Engineer: The target has a lone cysteine, in a loop just ahead of a helix rich in methionine and lysine. The protein is a UPF0033 domain-containing protein from Sutterellaceae, possibly just one domain of it, and the binder is an antibody Fv.

Target: MEDLTVNSEIDTKGTKCPMPMLKTKKALAKMLSGEVLRILATDPHAEIDLKQFAQQTGHEFISSNLEDGVYVILMRRK

Starting Fv: VH: QVQLQESGPGLVKPSETLSLTCTVSGGSITDSYLQLTWIRQSPGKGLEWIGHIIHGGETYYNPSLKSRLTISIDTSKTQFSLKLSSVTAADTAIYYCVRNDLLTTEFIWGQGTMVTVSS VL: DIQMTQSPSSLSASVGDRVTITCQASQDKVEYLNWYQQKPGKAPKLLIYDTDNLQTGVPSRFSGSGSGTDFTFTISSLQPEDIATYFCQHLSSTSTAFGGGTKVEIK

The predicted pose of the binder on its target:
Amino acid sequence: MEDLTVNSEIDTKGTKCPMPMLKTKKALAKMLSGEVLRILATDPHAEIDLKQFAQQTGHEFISSNLEDGVYVILMRRK
Amino acid sequence: QVQLQESGPGLVKPSETLSLTCTVSGGSITDSYLQLTWIRQSPGKGLEWIGHIIHGGETYYNPSLKSRLTISIDTSKTQFSLKLSSVTAADTAIYYCVRNDLLTTEFIWGQGTMVTVSS
Amino acid sequence: DIQMTQSPSSLSASVGDRVTITCQASQDKVEYLNWYQQKPGKAPKLLIYDTDNLQTGVPSRFSGSGSGTDFTFTISSLQPEDIATYFCQHLSSTSTAFGGGTKVEIK
Repeated sequence: MEDLTVNSEIDTKGTKCPMPMLKTKKALAKMLSGEVLRILATDPHAEIDLKQFAQQTGHEFISSNLEDGVYVILMRRK
Repeated sequence: QVQLQESGPGLVKPSETLSLTCTVSGGSITDSYLQLTWIRQSPGKGLEWIGHIIHGGETYYNPSLKSRLTISIDTSKTQFSLKLSSVTAADTAIYYCVRNDLLTTEFIWGQGTMVTVSS
Repeated sequence: DIQMTQSPSSLSASVGDRVTITCQASQDKVEYLNWYQQKPGKAPKLLIYDTDNLQTGVPSRFSGSGSGTDFTFTISSLQPEDIATYFCQHLSSTSTAFGGGTKVEIK
């Protein structure tokens, strides 16, 4: 069982593409290298967008879990 | 560098259709994070959003213009277009096309084109 | 259908003064709030995106703040080159709206 410390969390529930990614970009820019961000989203496109964003920027896409209609996404600041 | 240029007639008669094209150079118009947008500006109304088109061809229109408005994309020519039917003097404005890249926050405006609706 | 009410519509201040412009949204549904500068004969230029983020190349005397329905744009020390009209913009995936603008002049 992985034990990750989440350093920050943003709530993007109820917003649609591309707003979850824009809020994630803003949050990660304020974080230190290696810190972990939790993102809450309801738009299914948010998972796809954040994987692509991670690939383009070098941030790490750690995981995504769907819990009661909410995507719980973890990313690490490069 | 990405550049946008509006083109079309500068004078349109009342009741006719205003038709403008935005040509995009130095960048894509098909990325999923782009909003390809039309905005106009007049002394009486300031900046007014007309509408935008996104990936997959989905459009969103200002409700006040929706019944007269079509925005479309031509990926083979790297262009997107505006048609506004049944124009009146109230449609006289400077028309801007805008490419909002919501991934990079690069929001590029064309130089604008003046369109006058007059007999 | 979010409307943006911007105030004041114009102001006149001295070089070095602190200038504050406000925008109020008609509903607490603003997803993305931008500030633009427009000089005569030119297209608007983005200064601040998503409430408080300074666009690359924009001087640090410009700042933004706010939440909910109330948003503020500030020039900490007005310079002669800051003579322009300033606009707020609400932007979302499905719509956008602009404030009516604020014309800034030097006394």

Analyst: Every structure and every effect on binding here is a computed prediction, with nothing measured. Numbering is sequential along each chain. Each mutant is compared with the parent, the best design so far, which initially has no reliable placement on the target.

Engineer: What does VH p.Tyr33His do in CDR-H1?

Analyst: The modelled interaction is about the same. A smaller, more polar ring replaces tyrosine, but the Fv's position stays uncertain, so there are no contacts to compare.

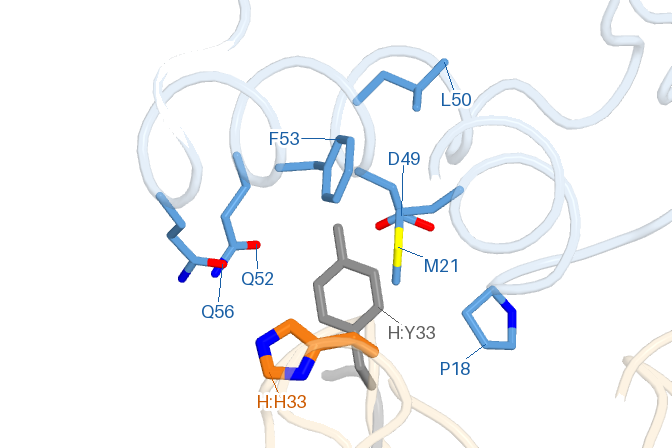
VH p.Tyr33His near target Pro18, Met21, Asp49 and Phe53, with the old side chain gray, the new one orange and target residues blue. Only one of the repeated predictions is pictured each time, with dashes for its possible hydrogen bonds; the text counts only contacts that most of the models share.

Engineer: And VH p.Tyr33Leu?

Analyst: Predicted stability hardly moves. Leucine does settle against target Met21 and Asp49, and methionine is a natural partner for it, but that brings no clear advantage over the parent.

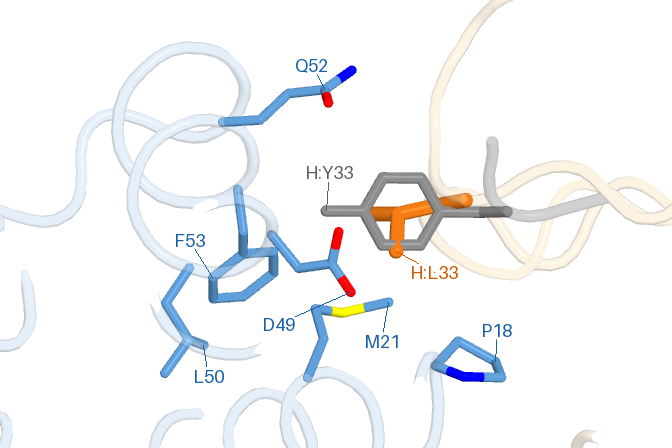
VH p.Tyr33Leu with target Pro18, Met21, Asp49 and Phe53.

Engineer: What about VH p.Tyr33Asn?

Analyst: It is predicted to be roughly neutral. The short amide only grazes target Pro18 and Met21. Quite different side chains fare alike here, which suggests a tolerant position in this parent. Tyrosine stays.

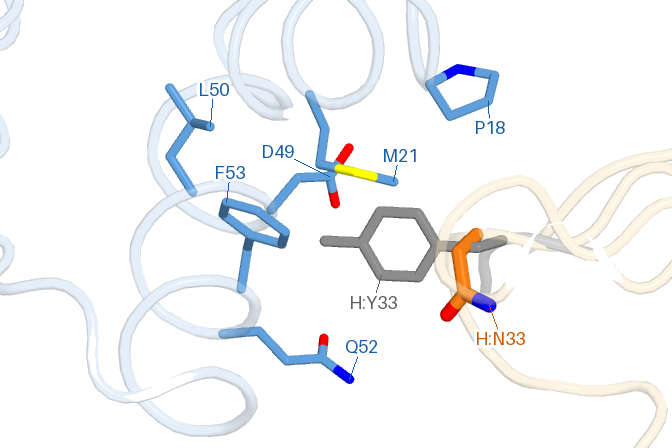
VH p.Tyr33Asn with target Pro18, Met21, Asp49 and Phe53.

Engineer: How does VL p.Tyr32His/p.Thr51Ser fare, across CDR-L1 and CDR-L2?

Analyst: The pair is predicted to destabilize the complex. Both edits trim nonpolar surface, but neither mutant nor parent has a dependable pose, so contacts offer no explanation and neither edit can be singled out.

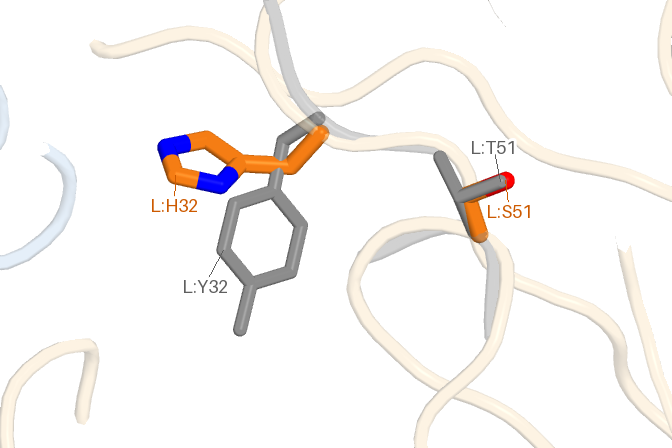
VL p.Tyr32His/p.Thr51Ser, with the old binder overlaid on the new pose and no target residue near enough to draw.

Engineer: What happens with VL p.Asp50Asn, in CDR-L2?

Analyst: The modelled interaction gets weaker. Asparagine keeps aspartate's shape while dropping its negative charge. That may matter against a lysine-rich helix, though the placement is too uncertain to name a partner.

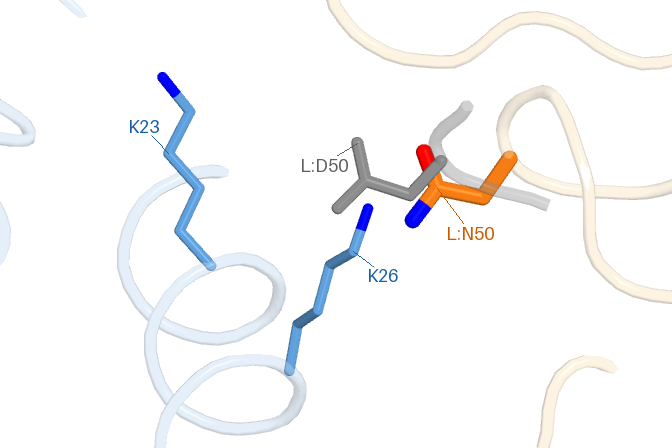
VL p.Asp50Asn with target Lys23 and Lys26.

Engineer: And VL p.Asn53Tyr/p.Ser92Met, in CDR-L2 and CDR-L3?

Analyst: Together they leave the predicted interaction essentially unchanged. VL Tyr53 hydrogen-bonds to the backbone of target Lys26 and rests against that lysine and Ala29, while VL Met92 finds no consistent partner. New contacts alone don't ensure a gain, and the parent stays.

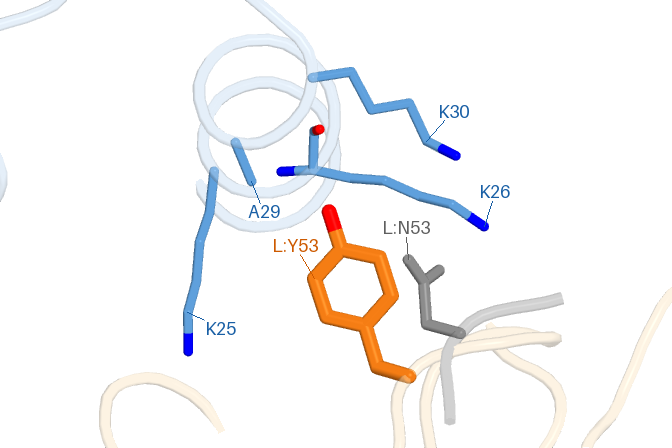
VL p.Asn53Tyr with target Lys25, Lys26, Ala29 and Lys30.

Engineer: In CDR-H3, what does VH p.Thr104Ile do?

Analyst: It neither stabilizes nor destabilizes the modelled complex appreciably. Isoleucine keeps threonine's branching and trades its hydroxyl for hydrocarbon, but the pose remains unresolved.

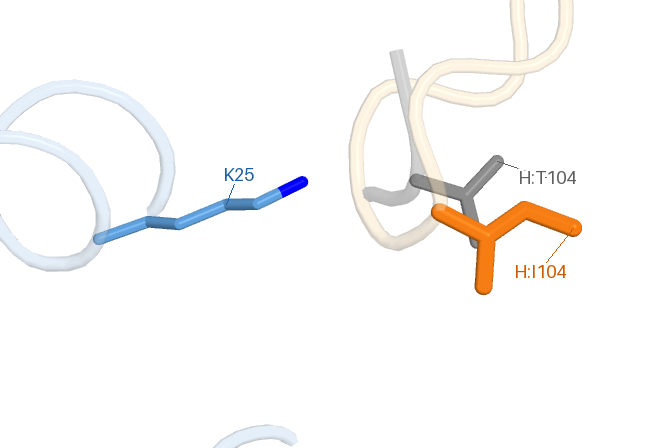
VH p.Thr104Ile with target Lys25.

Engineer: And next door, VH p.Leu103Phe?

Analyst: The prediction is level with the parent. The ring lies against target Met21 and Phe53, and the residue's backbone hydrogen-bonds to target Lys25. Those nonpolar neighbours suit phenylalanine, yet it shows no advantage, so leucine stays.

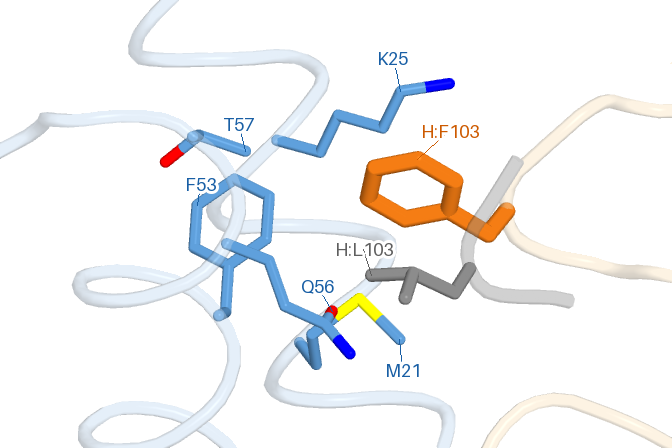
VH p.Leu103Phe with target Met21, Lys25, Phe53 and Gln56.

Engineer: What comes of VL p.Glu31Arg, in CDR-L1?

Analyst: This edit is predicted to destabilize the complex. It turns a negative side chain positive, so repulsion from the target's lysines is plausible, but there is no trustworthy pose to support that.

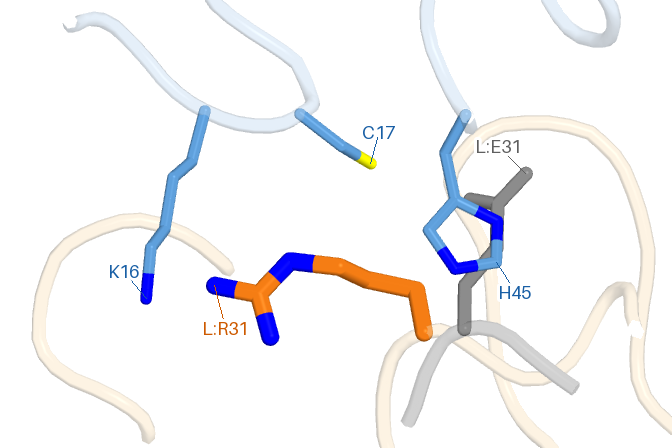
VL p.Glu31Arg with target Lys16, Cys17 and His45, the old binder overlaid on the new pose.

Engineer: How about VL p.Tyr32His/p.Asp50Glu?

Analyst: The modelled interaction weakens, and the pose stays uncertain. Glutamate keeps the charge and extends its reach. Both mutants carrying VL His32 fall behind, which casts suspicion on losing the tyrosine, but that edit never appears alone.

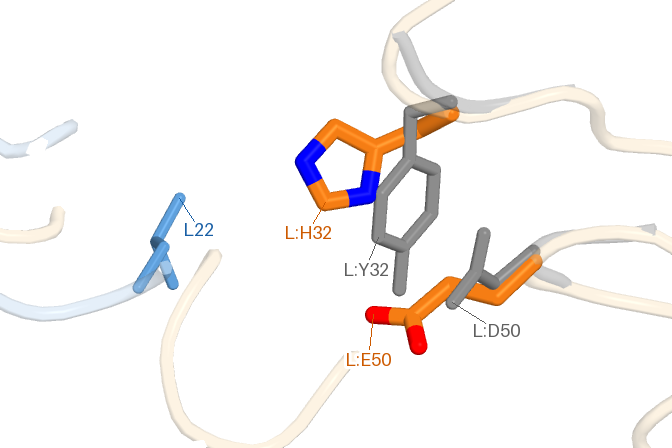
VL p.Tyr32His/p.Asp50Glu with target Leu22, the old binder overlaid on the new pose.

Engineer: And VL p.Asp50Ser by itself?

Analyst: Serine is predicted to destabilize the complex, again without interpretable contacts. Both neutral replacements now do worse than aspartate, which suggests that its charge is useful. The starting Fv remains the parent.

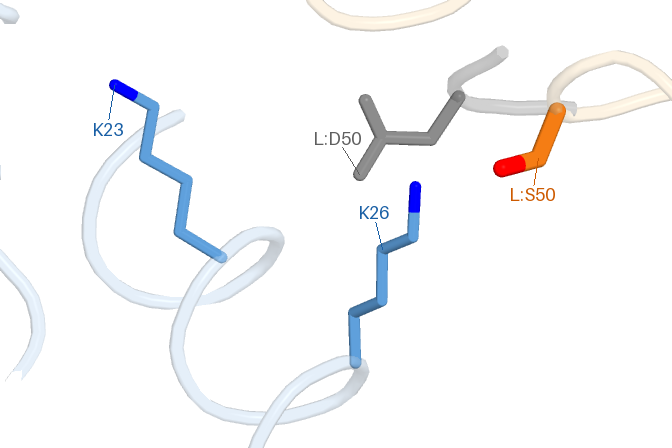
VL p.Asp50Ser with target Lys23 and Lys26.

Engineer: Back in CDR-H3, what does VH p.Leu102Ala do?

Analyst: The modelled interaction gets stronger, and this mutant becomes the parent. Where the starting Fv has no settled position, VH Ala102 nestles against target Pro18, Met21 and Leu22, with a backbone hydrogen bond to target Lys25. I infer that a methyl group fits this nonpolar helix face, while leucine may be too bulky to let the loop approach.

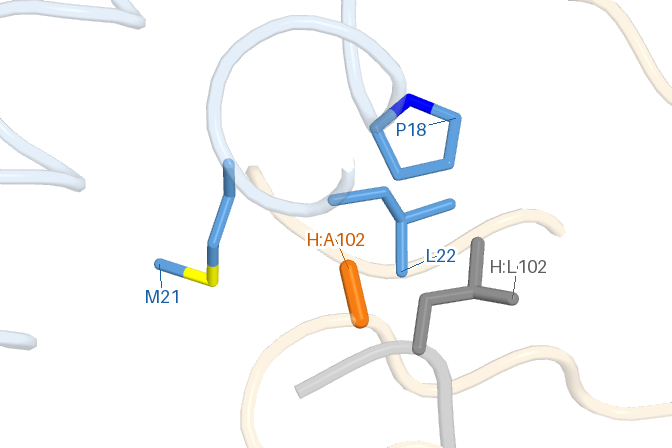
VH p.Leu102Ala with target Pro18, Met21 and Leu22.

Engineer: On that parent, what about VH p.Leu103Ile?

Analyst: The complex is predicted to be less stable, so leucine stays. Leucine touches target Met21, Phe53 and Gln56. Isoleucine keeps Met21, Phe53 and the backbone hydrogen bond to target Lys25, but loses Gln56. Branching next to the backbone may fit this spot poorly.

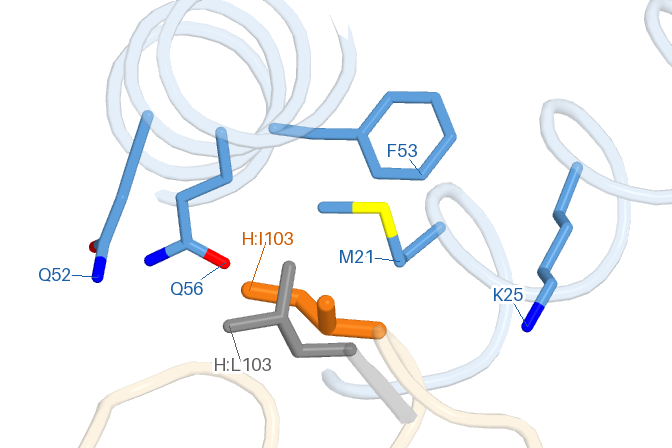
VH p.Leu103Ile with target Met21, Lys25, Gln52, Phe53 and Gln56.

Engineer: And VH p.Leu103Met?

Analyst: Methionine is predicted to stabilize the complex, and it is carried forward. It keeps leucine's contacts, including the backbone hydrogen bond, and also reaches target Gln52. A long, flexible side chain probably follows the surface between the helices better. Elsewhere, VH Ile54 gains contact with target Cys17 and VH Tyr33 loses target Met21, so a wider adjustment may contribute.

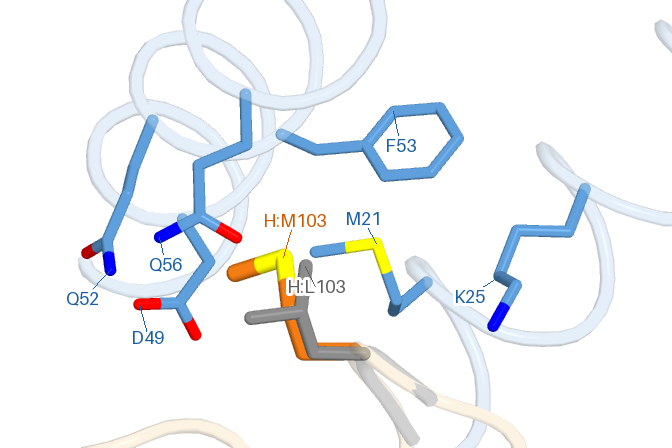
VH p.Leu103Met with target Met21, Lys25, Gln52, Phe53 and Gln56.

Engineer: What about VH p.Asn100Leu with VL p.Glu31Asp, in CDR-H3 and CDR-L1?

Analyst: With both, the modelled interaction gets stronger, and both are kept. VH Asn100 has no lasting contact, whereas leucine meets the nonpolar ring of target Pro18. VL Asp31 retains glutamate's contact with target Met19 and adds a salt bridge to target Lys23, perhaps because the shorter side chain positions its charge better. That also fits arginine's poor showing there. Either edit, or both, could account for the gain.

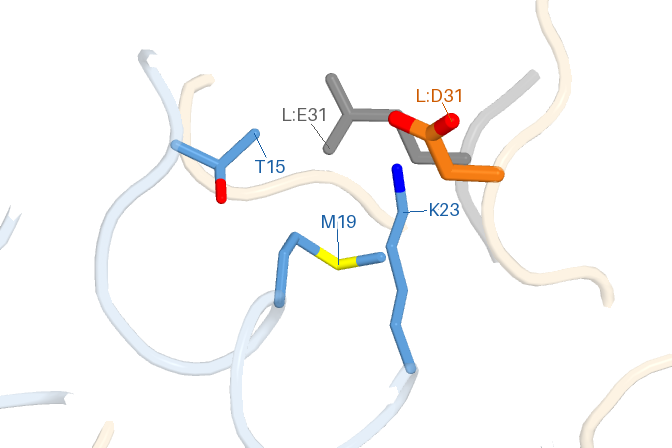
VL p.Glu31Asp with target Thr15, Met19 and Lys23.

Engineer: Which design is best overall?

Analyst: That latest mutant, carrying VH p.Asn100Leu/p.Leu102Ala/p.Leu103Met and VL p.Glu31Asp. Its modelled interaction is far stronger than the starting Fv's, although confidence in the interface is only moderate.

Final Fv: VH: QVQLQESGPGLVKPSETLSLTCTVSGGSITDSYLQLTWIRQSPGKGLEWIGHIIHGGETYYNPSLKSRLTISIDTSKTQFSLKLSSVTAADTAIYYCVRLDAMTTEFIWGQGTMVTVSS VL: DIQMTQSPSSLSASVGDRVTITCQASQDKVDYLNWYQQKPGKAPKLLIYDTDNLQTGVPSRFSGSGSGTDFTFTISSLQPEDIATYFCQHLSSTSTAFGGGTKVEIK

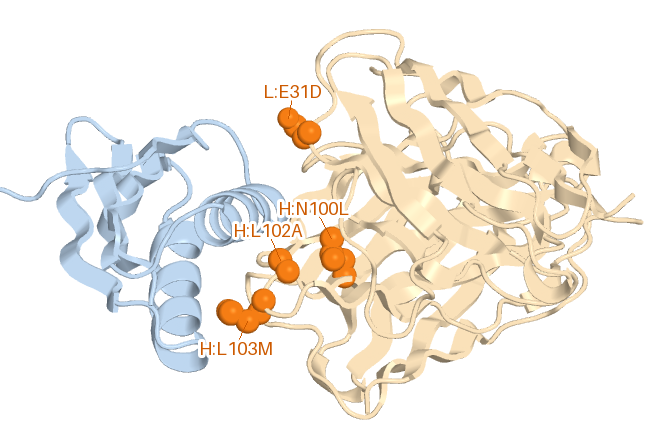
The whole final complex, with the target pale blue, the binder pale orange and side chains that differ from the start as orange spheres.

Engineer: So what does this target want from a binder?

Analyst: The predictions favor a nonpolar CDR-H3 shaped to the target's helices. That means a small side chain at VH 102 against target Pro18, Met21 and Leu22, and a long, flexible one at VH 103 reaching target Gln52, Phe53 and Gln56. Both backbones hydrogen-bond to target Lys25, as does VH Thr105. Leucine at VH 100 covers target Pro18, though its own contribution is uncertain.

Around that core, they favor acids facing the target's lysines: VL Asp31 with Lys23, VL Asp50 with Lys26 and, untested by any edit, VH Glu58 with Lys16. VL Tyr32 lies against target Leu22, and VH Ser32 hydrogen-bonds to target Asp49.

They argue against leucine's bulk at VH 102, isoleucine at VH 103, a positive charge at VL 31, a neutral residue at VL 50 and, more tentatively, histidine at VL 32.